The target is a DUF2513 domain-containing protein from Brevibacillus.

Target sequence: MTPEQRNQKRLELLKDLYDHHFQDGGRTAQINIEKDGKIDNELVTAILYLNDKNLIDSKIMHRTAYQAKITAYGIDLIEQGGSLR

Starting nanobody binder, numbered sequentially: QVQLVESGGGLVQAGGSLRLSCAASGSVSRIDVMGWYRQAPGKQREVVATSSSDGGTSYADSVKGRFTISRDNDKNTVDLQMNNLKPEDTADYYCRAEIYRGYVLQEVYWGQGTQVTVSS

Co-folded model of the target and the binder:
């Protein structure tokens, strides 16, 4: 993937967690990182990137899933136009 | 708002075969993942096999080569063909349906289960 494609994946993930937060009353989301018997490493690195940027709080739930929640910083970023750069 | 109904369980001798079926009904738009889980007495429920709406599949190591999952997206059904059954496969088998919004697991539905008993 290109840097632009990775950035788009990160924003899509952040937006999904934003929507979940307001739909589900602020409870943590589950993100499945396995598809077709394989770990999606690009998704894992997107989760870790957003976590390192303090835009989400995340932790591994088990080998194939993460729990994640958007932070107030992540909410502000989405509501201010959604730029990671 | 989604109901899952399993069928096809029963008693079978070791080495035999069974086919489980699960049908989803109710207020269903599109189910992203359907799968089979099982729970033996005194053990935790575990994944057996899953099928995504785009045709991807996943199997637990203990059933690879013996079990085959198949799915009909139009009917919202998922079947599990279980061959070369072993006493260790004895469990209640549960159908599970998952709906995602983007990357996030949004809704989970379970069936009531169907009992599979494999005699030695």
């Amino acid at each position: 993937m290109t840097p632009e494609q990775r950035n788009q994946k990160r924003l899509e993930l952040l937006k999904d967690l934003y929507d979940h937060h307001f739909q589900d009353g602020g409870r943590t989301a589950q993100i499945n990182i396995e598809k077709d018997g394989k770990i999606d490493n690009e998704l894992v690195t997107a989760i870790l990137y957003l976590n390192d940027k303090n835009l989400i709080d995340s932790k591994i739930m088990h080998r194939t899933a993460y729990q994640a929640k958007i932070t107030a910083y992540g909410i502000d970023l989405i509501e201010q136009g959604g730029s990671l750069r | 708002q989604v109901q899952l109904v399993e069928s096809g369980g029963g008693l079978v001798q070791a080495g035999g075969s069974l086919r489980l079926s699960c049908a989803a009904s109710g207020s269903v738009s599109r189910i992203d993942v359907m799968g089979w889980y099982r729970q033996a007495p005194g053990k935790q429920r575990e994944v057996v096999a899953t099928s995504s709406s785009d045709g991807g599949t996943s199997y637990a190591d203990s059933v690879k080569g013996r079990f085959t999952i198949s799915r009909d997206n139009d009917k919202n059904t998922v079947d599990l063909q279980m061959n070369n059954l072993k006493p260790e496969d004895t469990a209640d088998y549960y159908c599970r349906a998952e709906i995602y919004r983007g990357y996030v697991l949004q809704e989970v539905y379970w069936g009531q289960g169907t009992q599979v008993t494999v005699s030695s």

All structures and changes in binding here come from computation, not measurement.

## Variant 1: G56→A/L105→I

Binder G56, in CDR2, grazes target D36, while L105, in CDR3, rests against target Q30 and pairs with it through a backbone hydrogen bond. The variant is a drop, predicted to bind worse. It has no reliable placement on the target, so contacts cannot show which edit is responsible.

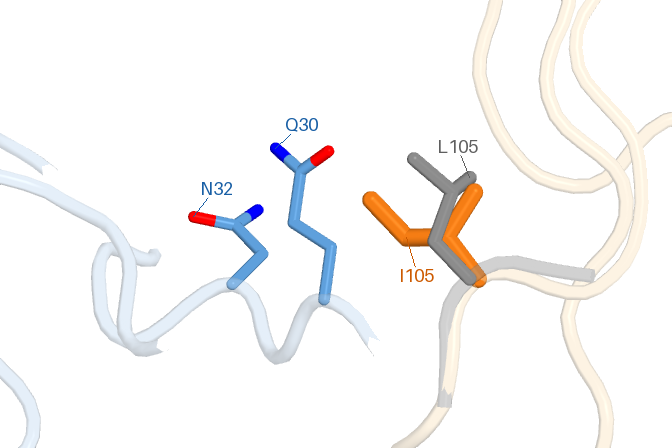
L105→I beside target Q30 and N32, with the old side chain gray, the new one orange and target residues blue. Dashes in these pictures mark polar contacts in a single prediction; a bond that most other predictions lack is treated as absent in the text.

## Variant 2: Y100→V

Binder Y100, in CDR3, lies against target N32. Following Y100→V, the complex shows improved predicted binding, and this becomes the working design. V100 makes no lasting target contact, so the contacts leave the gain unexplained.

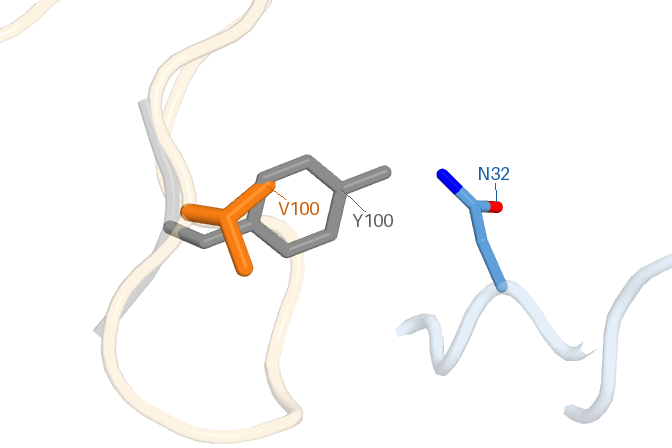
Y100→V with target N32.

## Variant 3: R101→Y/Q106→E

In CDR3, binder R101 hydrogen-bonds to target Q23, which binder Q106 only brushes. Adding both edits should make binding tighter, and both are kept. Y101 lies against target D19 and hydrogen-bonds to it, E106 still brushes Q23, and binder D32 gains a salt bridge to target K35. The new contacts plausibly help, though neither edit is tested alone.

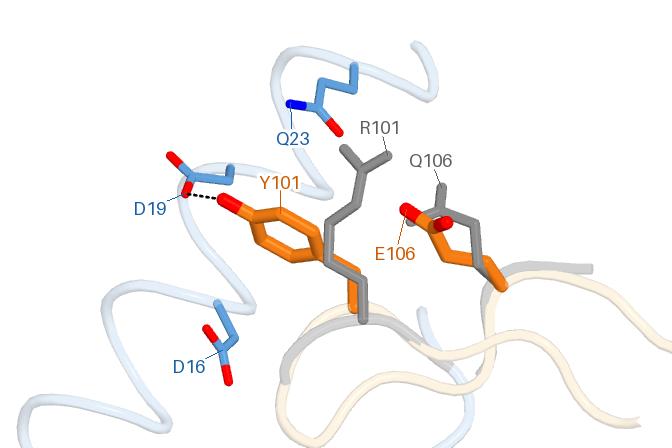
R101→Y/Q106→E with target D16, D19 and Q23.

## Variant 4: Y103→W

Binder Y103, in CDR3, nestles among target helix residues K9, E12, L13 and L43, with a backbone hydrogen bond to target D16. For this variant, the modelled interface binds far worse. W103 retains these contacts except E12, and binder Y101 gains packing against D16. The bulkier indole probably fits this site less well than tyrosine.

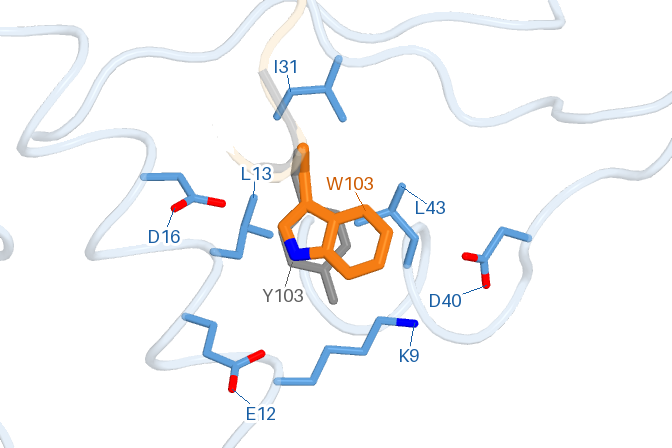
Y103→W among target K9, E12, L13, D16 and L43.

## Variant 5: G56→V/Y101→R

Binder G56 sits at the edge of target D36, and binder Y101 holds target D19 through packing and a hydrogen bond. Against the working design, the predicted outcome is a large loss. No dependable bound arrangement emerges. Earlier designs docked with R101, which casts suspicion on crowding at 56, but the edits are not separated.

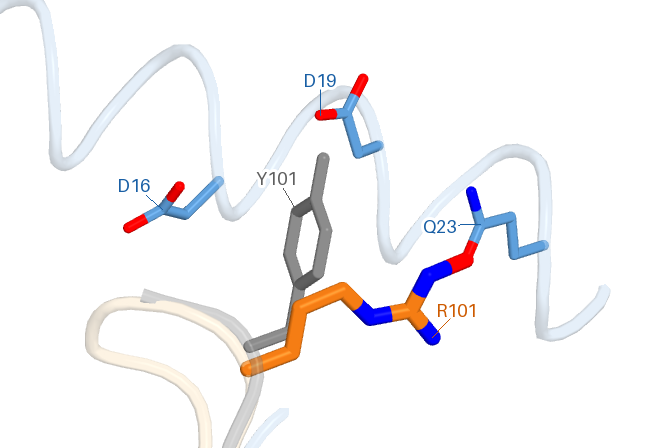
Y101→R with target D16, D19 and Q23.

## Variant 6: G102→S

Here the edit falls on binder G102, a CDR3 residue in light contact with target D16. Computed binding is greatly diminished. The binder finds no convincing position on the target. The loop may need glycine's small size or its freedom to adopt unusual backbone angles.

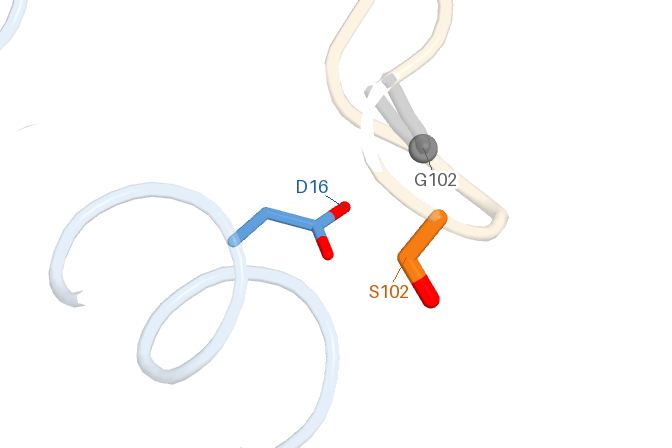
G102→S with target D16.

## Variant 7: G102→Y

The same glycine beside target D16 now becomes tyrosine. This variant is a drop, expected to bind far worse. Y102 meets target E12 and D16, with a backbone hydrogen bond to D16, but the binder shifts. Its Q1 and S27 now hydrogen-bond to target Q23, and its R30 forms a salt bridge with D16. Meanwhile, binder D32 and E54's predecessor D54 lose their bridges to target K35, and binder S52 loses its hydrogen bond to target D36. A side chain here seems incompatible with the original docking, and the new contacts apparently fail to compensate.

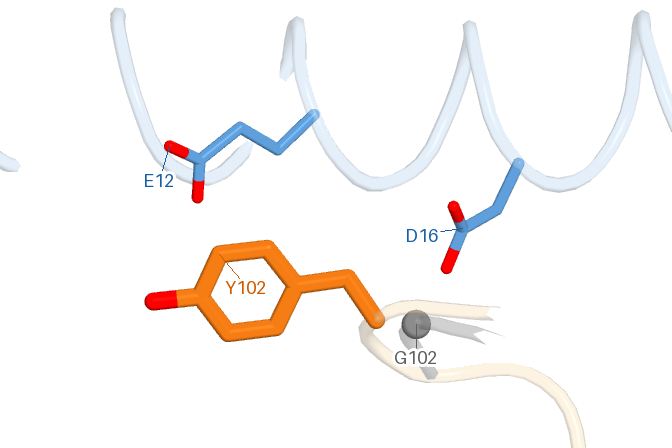
G102→Y with target E12 and D16.

## Variant 8: D32→K

Binder D32, in CDR1, forms a salt bridge with target K35. Following D32→K, the complex shows severely impaired predicted binding. Its geometry is uncertain, but the charge reversal likely turns attraction to K35 into repulsion.

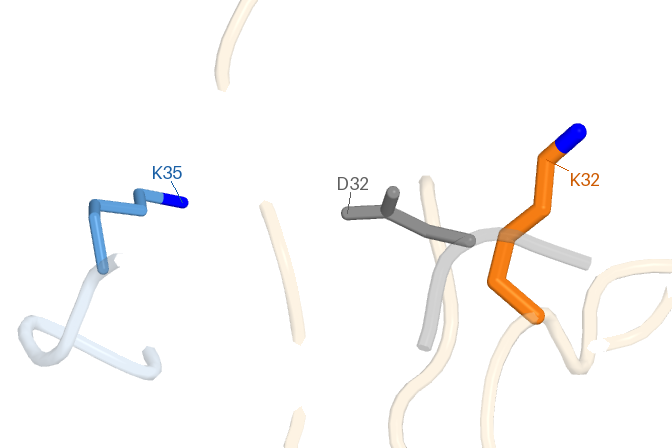
D32→K with target K35.

## Variant 9: S53→R

Binder S53, in CDR2, has no persistent contact with the target. Adding S53→R should make binding tighter, so it joins the working design. R53 has no persistent partner either, and direct contacts do not account for the improvement.

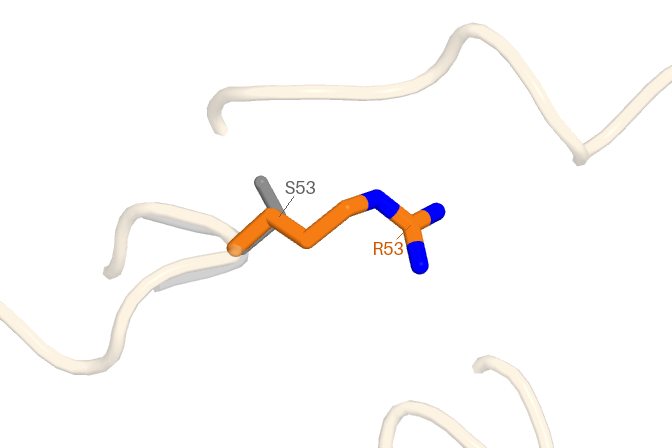
S53→R, with no target residue near enough to draw.

## Variant 10: D54→E

Binder D54, in CDR2, bridges to target K35 but sits near the like charge of target D36. With D54→E, the interface is predicted to bind better, and the edit is carried forward. E54 keeps the salt bridge without the close approach to D36. Its extra methylene probably lets the carboxylate reach the lysine with less repulsion.

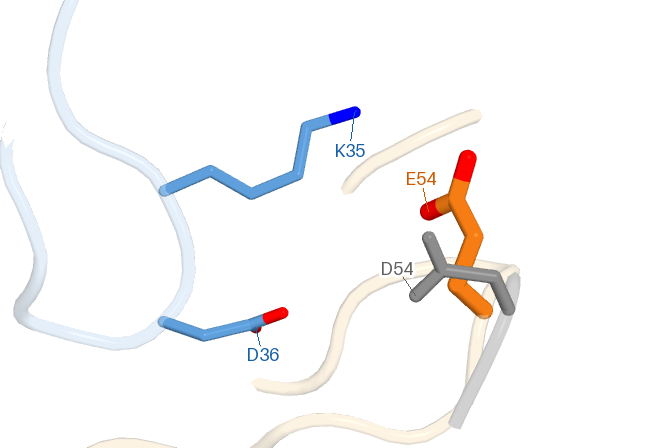
D54→E with target K35 and D36.

## Variant 11: D32→Q/Y101→K

Binder D32 pairs with target K35, while binder Y101 lies against target D16 and D19 and hydrogen-bonds to the latter. Relative to the working design, the computed outcome is a large loss. Q32 has no stable partner, K101 hydrogen-bonds to target Q23 instead, and binder S52 stops packing against K35. Losing the salt bridge and losing the ring's contacts could each contribute.

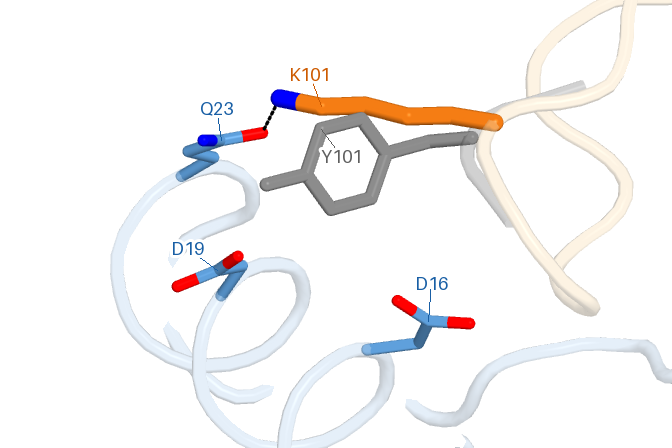
Y101→K with target D16, D19 and Q23.

## Variant 12: S51→N

This variant examines binder S51, in CDR2, which just reaches target D36. Predicted binding is diminished by the edit. N51 holds no steady target contact. So faint a lost contact explains little, though a larger side chain might disturb the loop.

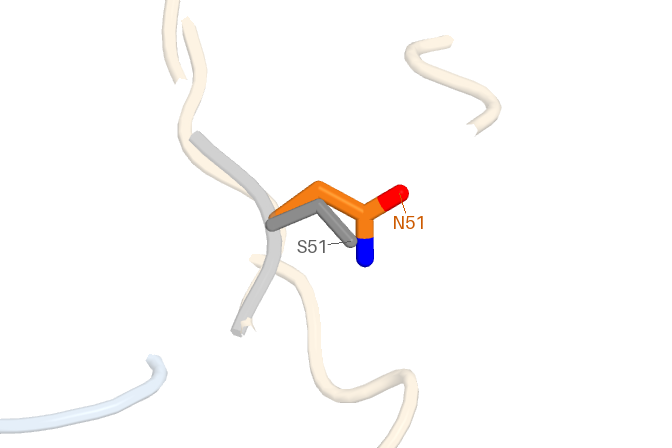
S51→N, with no target residue close enough to show.

## Variant 13: S51→H/G56→E

Binder S51 and G56 both skim target D36. The variant is a drop, with far worse binding predicted. It cannot be placed reliably on the target. Added bulk at either position, or a new negative charge near D36, could be responsible.

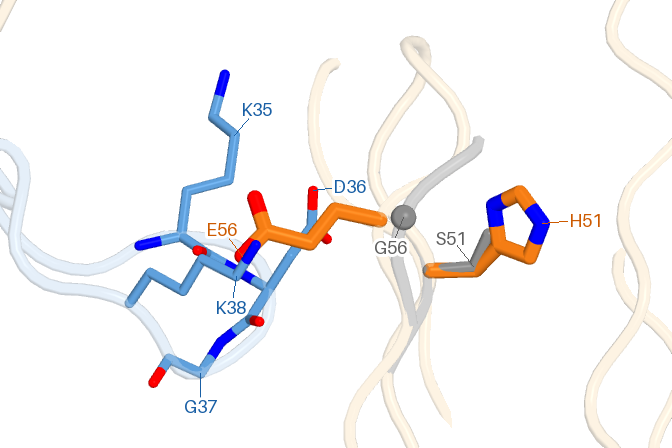
S51→H/G56→E laid onto the earlier design's pose, with target K35, D36, G37 and K38.

## Variant 14: E54→K

Binder E54 makes a salt bridge with target K35. Following E54→K, the modelled complex shows impaired binding. K54 has no lasting target contact. Both acids tried here pair with K35, so negative charge appears to be what this position needs.

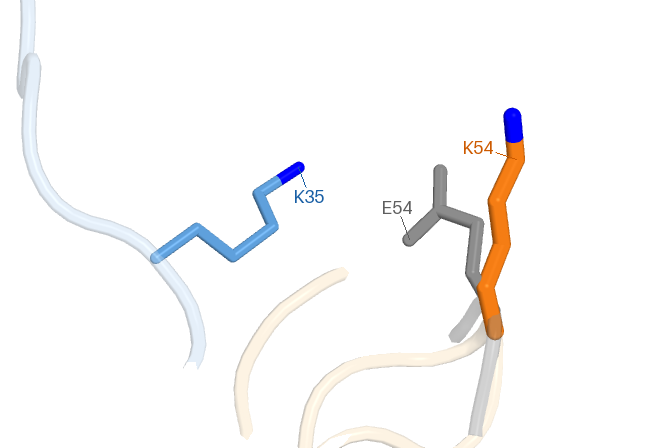
E54→K with target K35.

## Variant 15: S52→Q

Binder S52, in CDR2, tucks against target K35 and hydrogen-bonds to target D36. Adding S52→Q should make binding much weaker. Q52 only grazes target E34, K35 and D36, and binder D32 and E54 both lose their salt bridges. Binder S58 trades packing against D36 for a hydrogen bond to E34, and binder V104 gains contact with target L17. The longer side chain likely pries apart the network around K35.

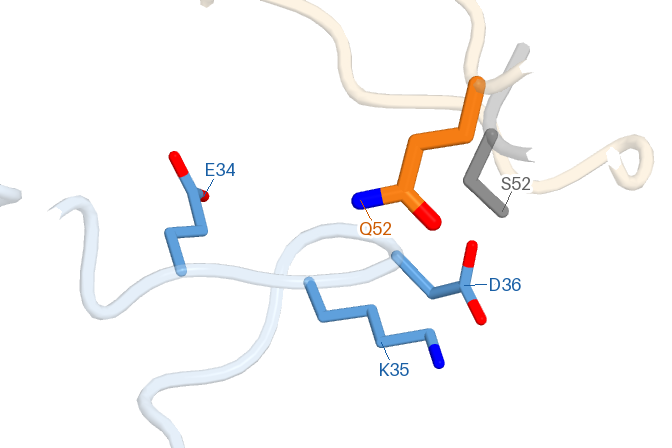
S52→Q with target E34, K35 and D36.

## Variant 16: Y103→H

Binder Y103 sits against target K9, E12, L13 and L43, with its backbone hydrogen bond to target D16. For the histidine variant, the interface is expected to bind worse. H103 keeps both leucine contacts and the backbone bond, and adds a hydrogen bond to D16, but loses K9 and E12. Tyrosine's broader packing seems worth more than the added polar contact.

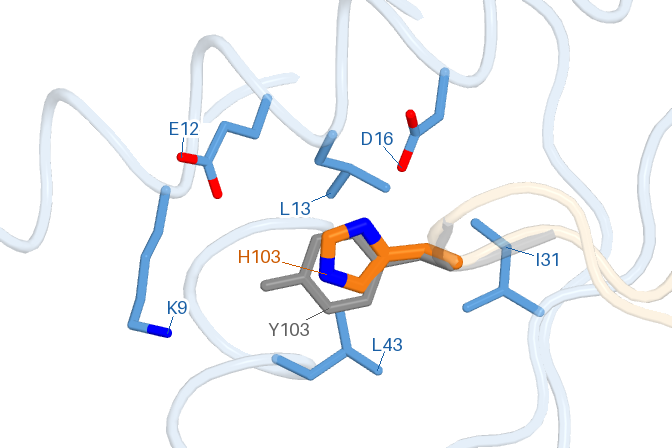
Y103→H among target K9, E12, L13, D16 and L43.

## Final design and target preferences

The best design is variant 10, carrying S53→R/D54→E/Y100→V/R101→Y/Q106→E. It is predicted to bind far better than the start, with a confidently modelled interface.

Final sequence: QVQLVESGGGLVQAGGSLRLSCAASGSVSRIDVMGWYRQAPGKQREVVATSSREGGTSYADSVKGRFTISRDNDKNTVDLQMNNLKPEDTADYYCRAEIVYGYVLEEVYWGQGTQVTVSS

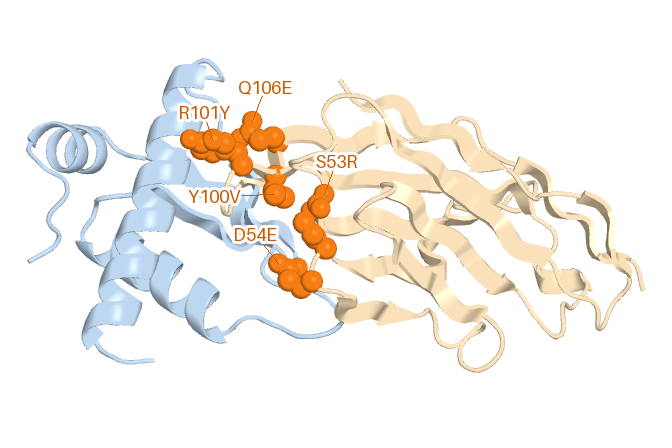
The final complex, with the target pale blue, the binder pale orange and side chains that differ from the start as orange spheres.

Along the target's helices and strand, the predictions favor a closely fitted CDR3. Tyrosine at binder 103 suits the site around target L13 and L43 better than tryptophan or histidine, and tyrosine at 101 supplies a ring and a hydrogen bond at target D19. Nonpolar binder V104 covers target D16, H20 and A29, binder L105 pairs backbones with target Q30, and binder E98 hydrogen-bonds to target N32, although none of these three is varied alone.

At the target's K35–D36 loop, the predictions favor acids at binder 32 and 54, with glutamate preferred at 54, and a small serine at 52, supported by binder S58 against D36. Binder V100 and R53 are also favored, for reasons the contacts do not reveal.

The predictions argue against lysine at binder 32 or 54, larger residues at 51 or 52, and replacing G102. Keeping G56 also looks prudent, though it is only ever changed alongside another edit.